# Side-chain replacements in a minibinder against a bacterial YaeQ family protein

A methionine lay at the centre of the site on the target, a bacterial YaeQ family protein, presenting its flexible, nonpolar side chain from a strand among polar and aromatic neighbours. A 93-residue minibinder faced this surface with three strands and its second helix. All structures and binding outcomes described here were computed, and none was measured experimentally.

Target sequence: MAQKATIYKVELSVCDMDRHYYETHKLTVAKHPSETDERLMVRVLAFALNAHENLEMTKGLSTDDEPDIWQKSLSGELELWVALGLPSEKVVRQSCGKSNKVIVYSYGGRTAEMWWDKIKTKTTRFDTLRVMNFSEKDTCDLGELACRSMKLQVNIQDGEVMVSVDETIVYVTPIEWKSAG

Starting binder sequence: SNDDPEGTRLLVNIFRIYEDGTIRKVEEFEVPVDADGEFKKIVRERIREAKEKYGEIVAFLYLIGNFEEARRFVREIVREVLRKLRENRERNQ

Structure prediction before any mutation:
Amino acid sequence: MAQKATIYKVELSVCDMDRHYYETHKLTVAKHPSETDERLMVRVLAFALNAHENLEMTKGLSTDDEPDIWQKSLSGELELWVALGLPSEKVVRQSCGKSNKVIVYSYGGRTAEMWWDKIKTKTTRFDTLRVMNFSEKDTCDLGELACRSMKLQVNIQDGEVMVSVDETIVYVTPIEWKSAG
Amino acid sequence: SNDDPEGTRLLVNIFRIYEDGTIRKVEEFEVPVDADGEFKKIVRERIREAKEKYGEIVAFLYLIGNFEEARRFVREIVREVLRKLRENRERNQ
Repeated sequence: MAQKATIYKVELSVCDMDRHYYETHKLTVAKHPSETDERLMVRVLAFALNAHENLEMTKGLSTDDEPDIWQKSLSGELELWVALGLPSEKVVRQSCGKSNKVIVYSYGGRTAEMWWDKIKTKTTRFDTLRVMNFSEKDTCDLGELACRSMKLQVNIQDGEVMVSVDETIVYVTPIEWKSAG
Repeated sequence: SNDDPEGTRLLVNIFRIYEDGTIRKVEEFEVPVDADGEFKKIVRERIREAKEKYGEIVAFLYLIGNFEEARRFVREIVREVLRKLRENRERNQ
């Protein structure tokens, strides 16, 4: 039997004091059968951190040609490419060649650190690239929030994130490993 | 409008912080936002009452509406909350 994506309904209320962005997004997010709850919630958080009226989730599958989230201009130019996980140097280079801005949200604890150690010197020249990291504890806690219908409230201030759903609050501190420019 | 609080309100979620570092919601209420700033006094009194009832707590605020004074108040409270959450993480690593 072929496995199908599971549909999650997310009402995402973003209160971003750092960008002065205050909007609610109603998202329909497809979770691939091989995708973990952790990865799904990192996708949702990455969307919140970059929320914009033209920001879109993609299929959420790791492919050579497609990010997890992107923003396009009216003329179809890629303004923002958001990748989750630990993309190869080749994928990072290609992404930076295709989009005005690229953000990578890495996670996975020591595995992510080893990835960064291997790739960081090779990415120094990409002025449009930003690399962020979420701790293993933060992404684990975030993943526990996943359910088929979610009303998320996200507050972002001073680079720190609070995510509230139902009876639970999760505190996330993204760490910047590489700044743009 | 940013200058008119009509229909603006704060959703206030009170979370209790337990000795083992777990955090659970114990109350939820709304406070209407007024132009005279009484909403700030009401929220702070309700937070004080919650501290008396539950002990160590944080108050998570979400603004419904678009009123600049309310945004500034939320920013102030969120700063206090973030500091407490950071302290809790350090105690319970």

Each variant was made from, and compared with, the best design up to that point, termed the reference.

## L85W

Binder Leu85, on helix 2, rested against target Met162 and Tyr171. Variant L85W had lower predicted affinity for the target than the reference and was set aside. No reliable bound arrangement emerged, so its contacts could not be read, although the indole may have been too large for the space that leucine occupied.

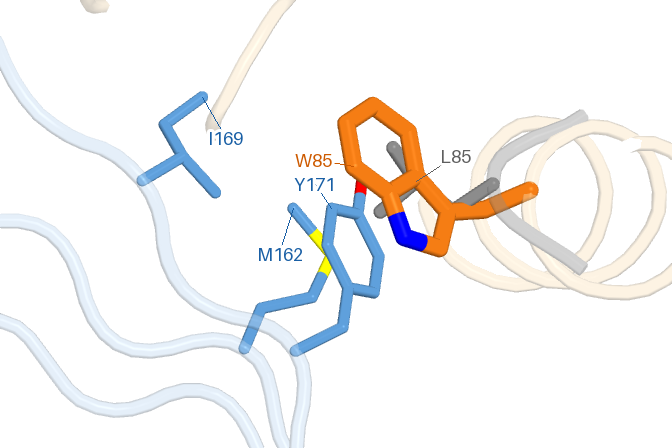
L85W beside target Met162, Ile169 and Tyr171, with the old side chain in gray, the new one in orange and target residues in blue. Only one of the repeated predictions is pictured each time, with dashes for its possible hydrogen bonds; the text goes by what most predictions agree on, which may be fewer bonds.

## Y62Q

On binder strand 3, Tyr62 lay across target Ser13, Cys15 and Gln153. The modelled interface of Y62Q was likely as good as that of the reference, which stayed unchanged. Glutamine hydrogen-bonded to Ser13 and still touched Gln153, while binder Val78 lost contact with target Met162. The polar gain may have offset the reduced packing.

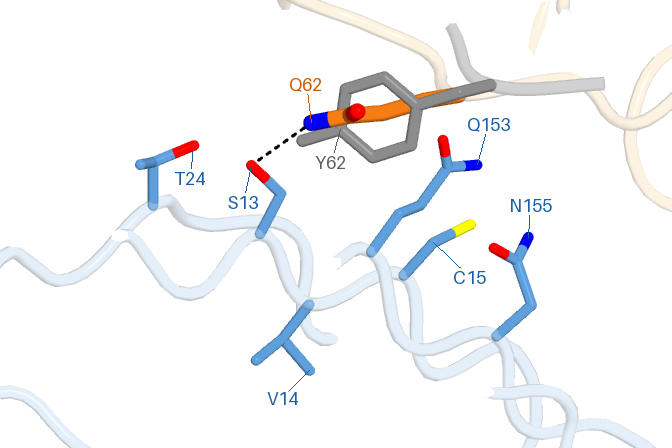
Y62Q with target Ser13, Cys15, Gln153 and their neighbours.

## F60L

Binder Phe60, also on strand 3, contacted target Gln153, Asn155, Met162, Ser164 and Ile169. The essential point about F60L was that it greatly strengthened the predicted interaction, and this variant became the reference.

Of those partners, leucine kept only Asn155 and Met162. Elsewhere, binder Leu82 reached target Gln157 and binder Arg89 hydrogen-bonded to target Thr173, although binder Val81 left Met162. The rigid ring had perhaps crowded the target's strands, so that a smaller side chain fitted better despite touching less.

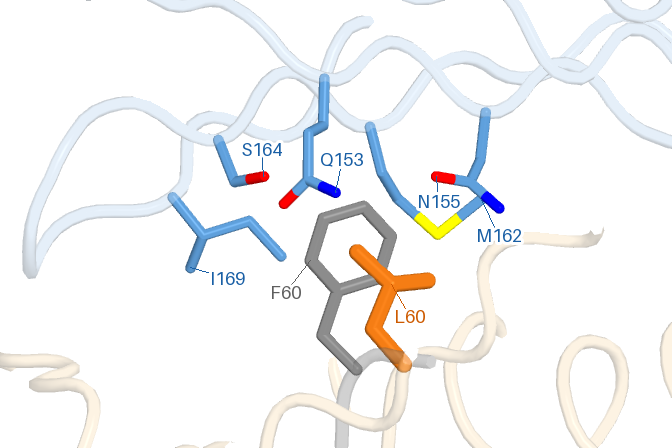
F60L with target Gln153, Asn155, Met162, Ser164 and Ile169.

## F15N

Phe15, on binder strand 1, leaned on target Ile169. Predicted affinity for variant F15N was far lower than for the reference, and phenylalanine was retained. Asparagine still met Ile169, but binder Val78 lost target Met162. A small, polar amide was presumably a poor partner for isoleucine, which offers no side-chain hydrogen bond to repay the loss of water.

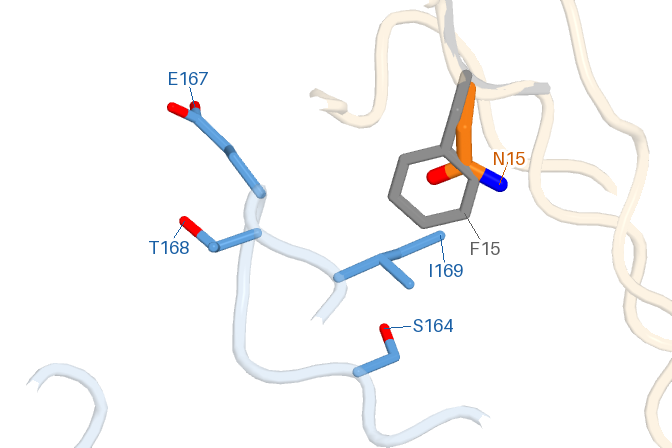
F15N with target Ser164, Glu167, Thr168 and Ile169.

## N13V

Binder Asn13, on the same strand, formed a hydrogen bond with target Gln153. The computed interface of N13V was likely much worse than that of the reference, and the replacement was dropped. Valine only grazed Gln153, and the bond between binder Arg89 and target Thr173 also disappeared. The inability of valine's side chain to hydrogen-bond probably contributed.

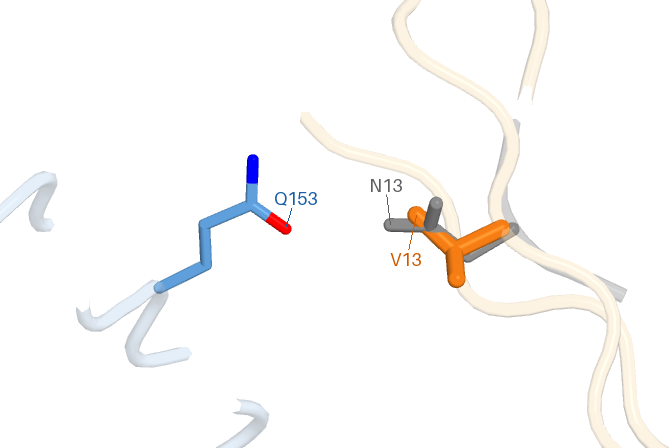
N13V beside target Gln153.

## L82F

Leu82, on binder helix 2, sat among target Gln157, Glu160, Met162 and Tyr171. What mattered about L82F was that it was predicted to strengthen the interaction, so it joined F60L in the reference.

Phenylalanine preserved those contacts and added target Asn155 and Val161, suggesting that this patch had room for a broad ring. Elsewhere, binder Phe15, Ile23 and Lys25 gained contacts along target residues 166 to 168. Binder Asn13 lost its bond to target Gln153, while binder Ile23 and Leu60 parted from target Ile169 and Asn155, respectively.

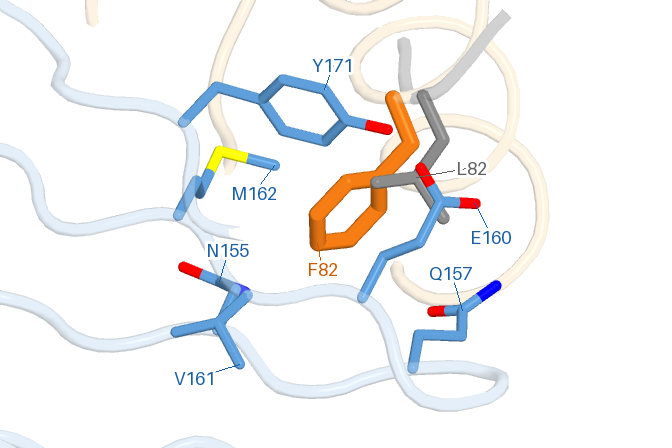
L82F with target Asn155, Gln157, Glu160, Val161, Met162 and Tyr171.

## R75M

Binder Arg75, on helix 2, touched target Met17 and made a backbone hydrogen bond to target Gln157. Variant R75M fell far below the reference in predicted affinity and was not kept. Methionine maintained the Met17 contact, but the Gln157 bond was lost, as were contacts made by binder Lys25, Leu61 and Arg71. Such scattered losses suggested a shift in how the binder sat on the target.

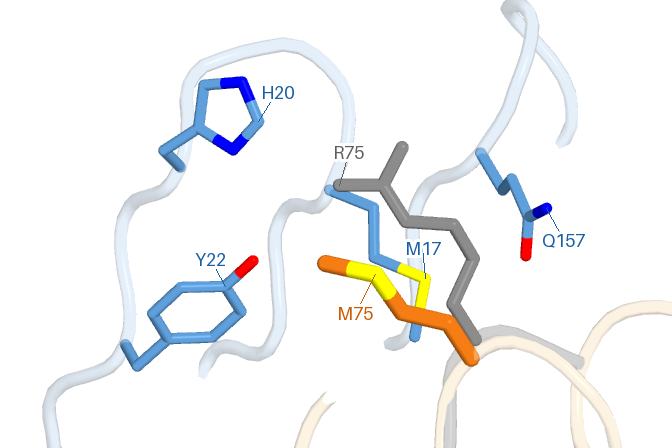
R75M with target Met17, His20, Tyr22 and Gln157.

## R71K

One helical turn earlier, binder Arg71 lay against target Met17 and Tyr22. The modelled interface of R71K was likely worse than that of the reference, so arginine stayed. Lysine held Tyr22 but not Met17, while binder Tyr62 picked up target Cys15. Because the charge was conserved, the difference may have lain in arginine's longer reach or its flat guanidinium group.

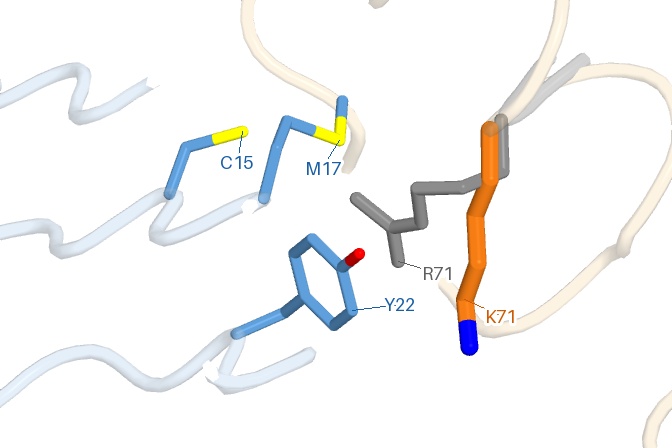
R71K with target Cys15, Met17 and Tyr22.

## L85R

In the reference, binder Leu85 now contacted target Met162, Ile169 and Tyr171. The main finding for L85R was a large predicted weakening of the interaction, and the variant was discarded. Arginine kept only Tyr171 and brought its positive charge near target Lys137, while contacts on binder strands 1 and 2 rearranged. Repulsion and lost nonpolar packing were plausible causes. Together with L85W, this pointed to a preference for a medium-sized hydrophobic residue.

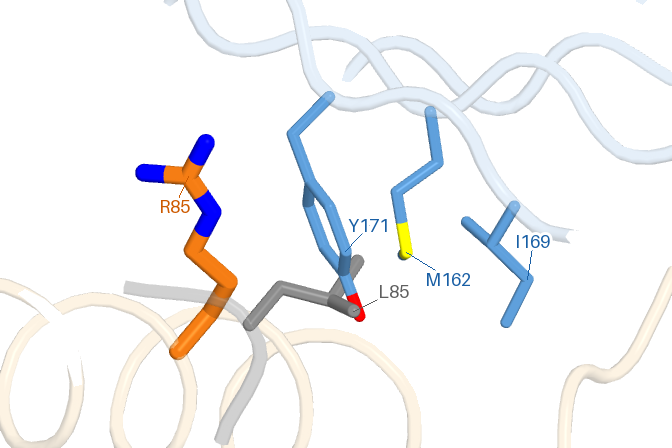
L85R with target Met162, Ile169 and Tyr171.

## L60Q/Y62M/V78L

On binder strand 3, Leu60 touched target Met162, and Tyr62 met target Ser13 and Gln153 while hydrogen-bonding to target Thr24. Binder Val78, on helix 2, only brushed target Asn155, Gln157 and Met162. Variant L60Q/Y62M/V78L had higher predicted affinity than the reference, and all three replacements were carried forward.

Gln60 stayed against Met162 and formed hydrogen bonds to target Asn155 and Ser164. Met62 covered target Ser13, Cys15 and Gln153 without the Thr24 bond, and Leu78 settled onto Asn155. Binder Asn13 also regained its bond to Gln153, and binder Leu61 its backbone bond to Asn155. Better polar pairing and fuller packing may both have helped, but no single replacement could be credited.

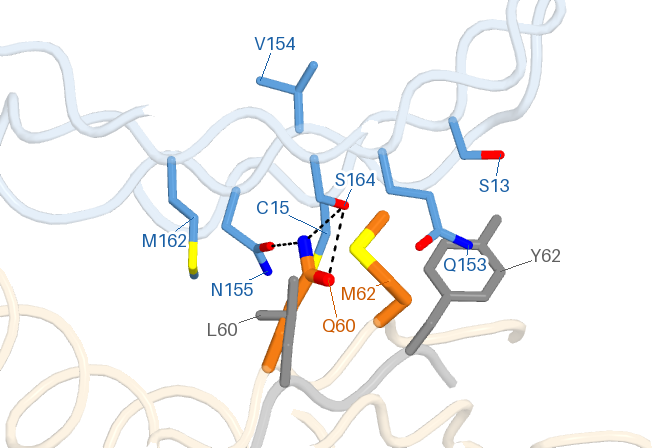
L60Q and Y62M with target Ser13, Cys15, Gln153, Asn155, Met162 and Ser164.

## F15W/R24N/R75T

Binder Phe15 contacted target Ile169, and binder Arg24, on strand 2, contacted target Glu167. Binder Arg75 touched target Met17 and Gln157, with a backbone bond to the latter. The computed interface of F15W/R24N/R75T was likely on a par with that of the reference, which was retained.

Tryptophan spread over target Ser164, Glu167, Thr168 and Ile169, whereas Asn24 scarcely reached Glu167 and binder Lys25 lost its hold on that residue. Gains and losses may have cancelled. Thr75 gave up Met17 but, unlike methionine at this position, preserved the Gln157 bond, which hinted that the bond mattered more than the charge.

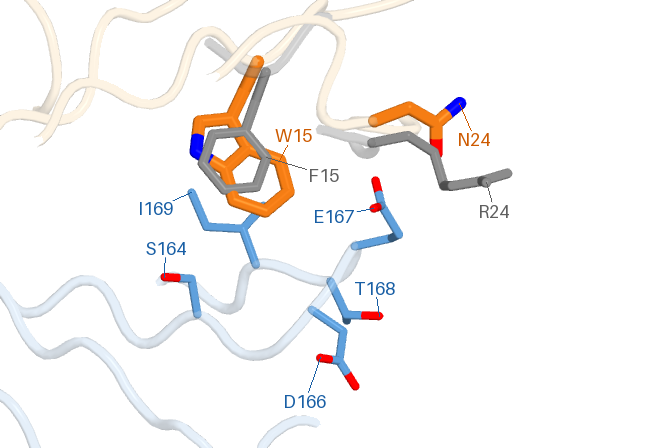
F15W and R24N with target Ser164, Asp166, Glu167, Thr168 and Ile169.

## F82Y

Binder Phe82 was surrounded by target Asn155, Gln157, Glu160, Val161, Met162 and Tyr171. The point to note about F82Y was that it left the predicted interaction essentially unchanged, and phenylalanine remained. Tyrosine kept most of the packing and hydrogen-bonded to the backbone of Asn155, Glu160 and Met162. Those bonds perhaps only repaid the cost of burying a hydroxyl group.

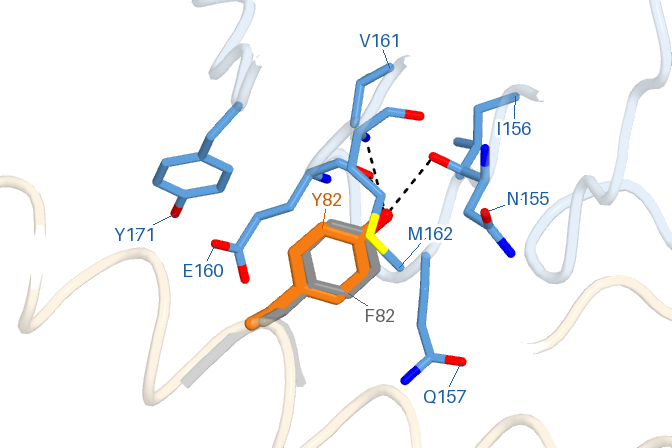
F82Y with target Asn155, Gln157, Glu160, Met162, Tyr171 and adjacent residues.

## L11I

Leu11, on binder strand 1, made only glancing contact with target Gln153. Variant L11I was similar to the reference in predicted affinity and was not adopted. Isoleucine was equally marginal, although binder Arg71 gained a contact with target His20. The position seemed too peripheral for a change in branching to matter.

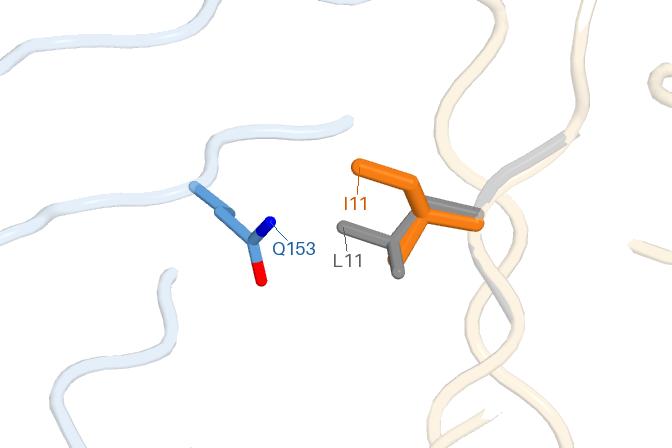
L11I beside target Gln153.

## V74I

Binder Val74, on helix 2, abutted Met17 in a target loop. The modelled interface of V74I was likely equal to that of the reference, so valine was kept. Isoleucine reached target Cys15 as well as Met17. There was apparently room for the extra carbon, but little to gain from it.

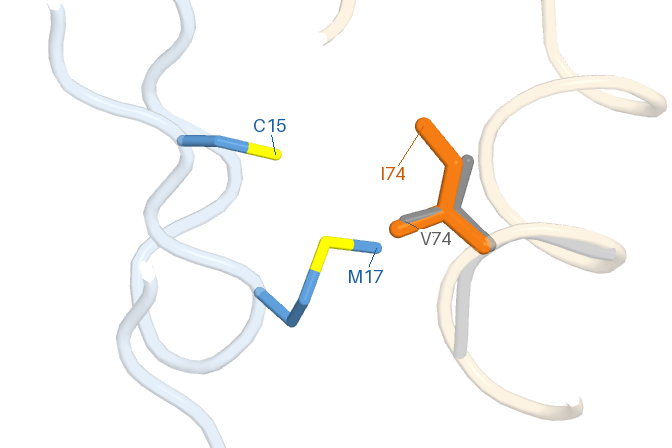
V74I with target Cys15 and Met17.

## M62S/R71L/R86S

Binder Met62 lay over target Ser13, Cys15 and Gln153, and binder Arg71 against target Tyr22. Binder Arg86, on helix 2, formed a salt bridge with target Glu160 and touched target Tyr171. The net result of M62S/R71L/R86S was a weaker predicted interaction, and the reference stood.

Ser62 exchanged its packing for a hydrogen bond to Gln153, Leu71 still met Tyr22, and Ser86 kept Tyr171 without the salt bridge. Binder Asn13 and Gln60 also lost their bonds to target Gln153 and Ser164, respectively. Reduced packing and the missing charge pair were reasonable explanations, but the effects could not be separated.

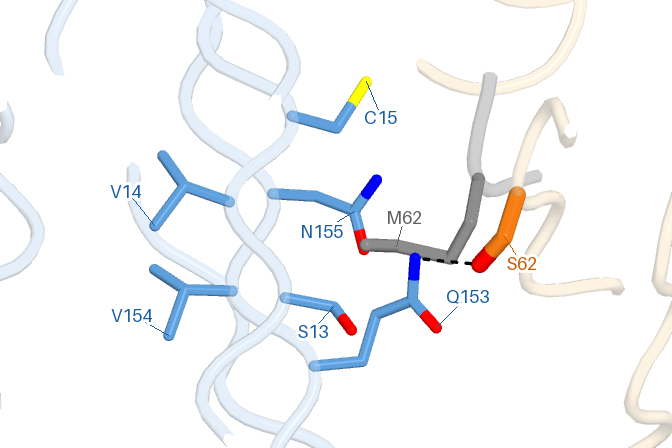
M62S with target Ser13, Cys15, Gln153, Asn155 and adjacent residues.

## The design carrying F60Q/Y62M/V78L/L82F

The best design overall differed from the start by F60Q/Y62M/V78L/L82F. It ranked far above the starting binder in predicted binding, and its interface was modelled with confidence.

Final binder sequence: SNDDPEGTRLLVNIFRIYEDGTIRKVEEFEVPVDADGEFKKIVRERIREAKEKYGEIVAQLMLIGNFEEARRFVREILREVFRKLRENRERNQ

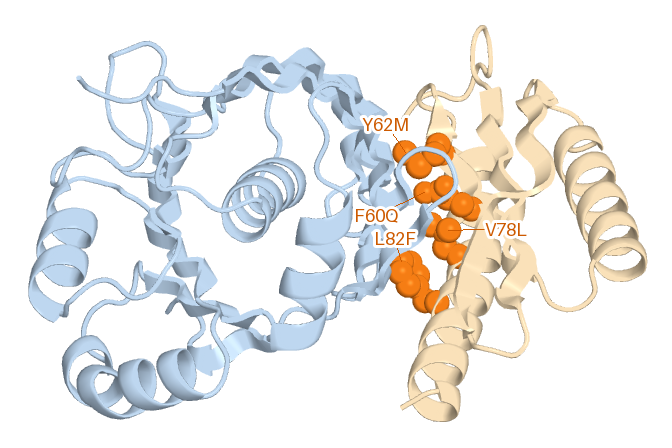
The whole final complex, with the target in pale blue, the binder in pale orange and the side chains that differ from the start as orange spheres.

## What the predictions favored

The predictions favored nonpolar cover over target Met162 and Tyr171, supplied by an aromatic ring at binder position 82 and leucine at 85. At binder position 60 they preferred something slimmer than phenylalanine: leucine, or a glutamine bonding to target Asn155 and Ser164, the latter tested only alongside binder Met62 and Leu78.

Around this core, the favored binder had an aromatic residue at 15 against target Ile169, a hydrogen-bonding residue at 13 facing target Gln153, and arginine at 71 beside target Tyr22. It preserved backbone bonds from positions 25, 61 and 75 to target Glu167, Asn155 and Gln157, respectively. Its Arg86 and Arg89 paired with target Glu160 and Asp138, although neither salt bridge was tested alone. Binder positions 11 and 74 tolerated conservative replacement.

The binder changes that the predictions disfavored were tryptophan or arginine at 85, asparagine at 15, valine at 13, methionine at 75, lysine at 71, and the combined shortening of side chains 62, 71 and 86.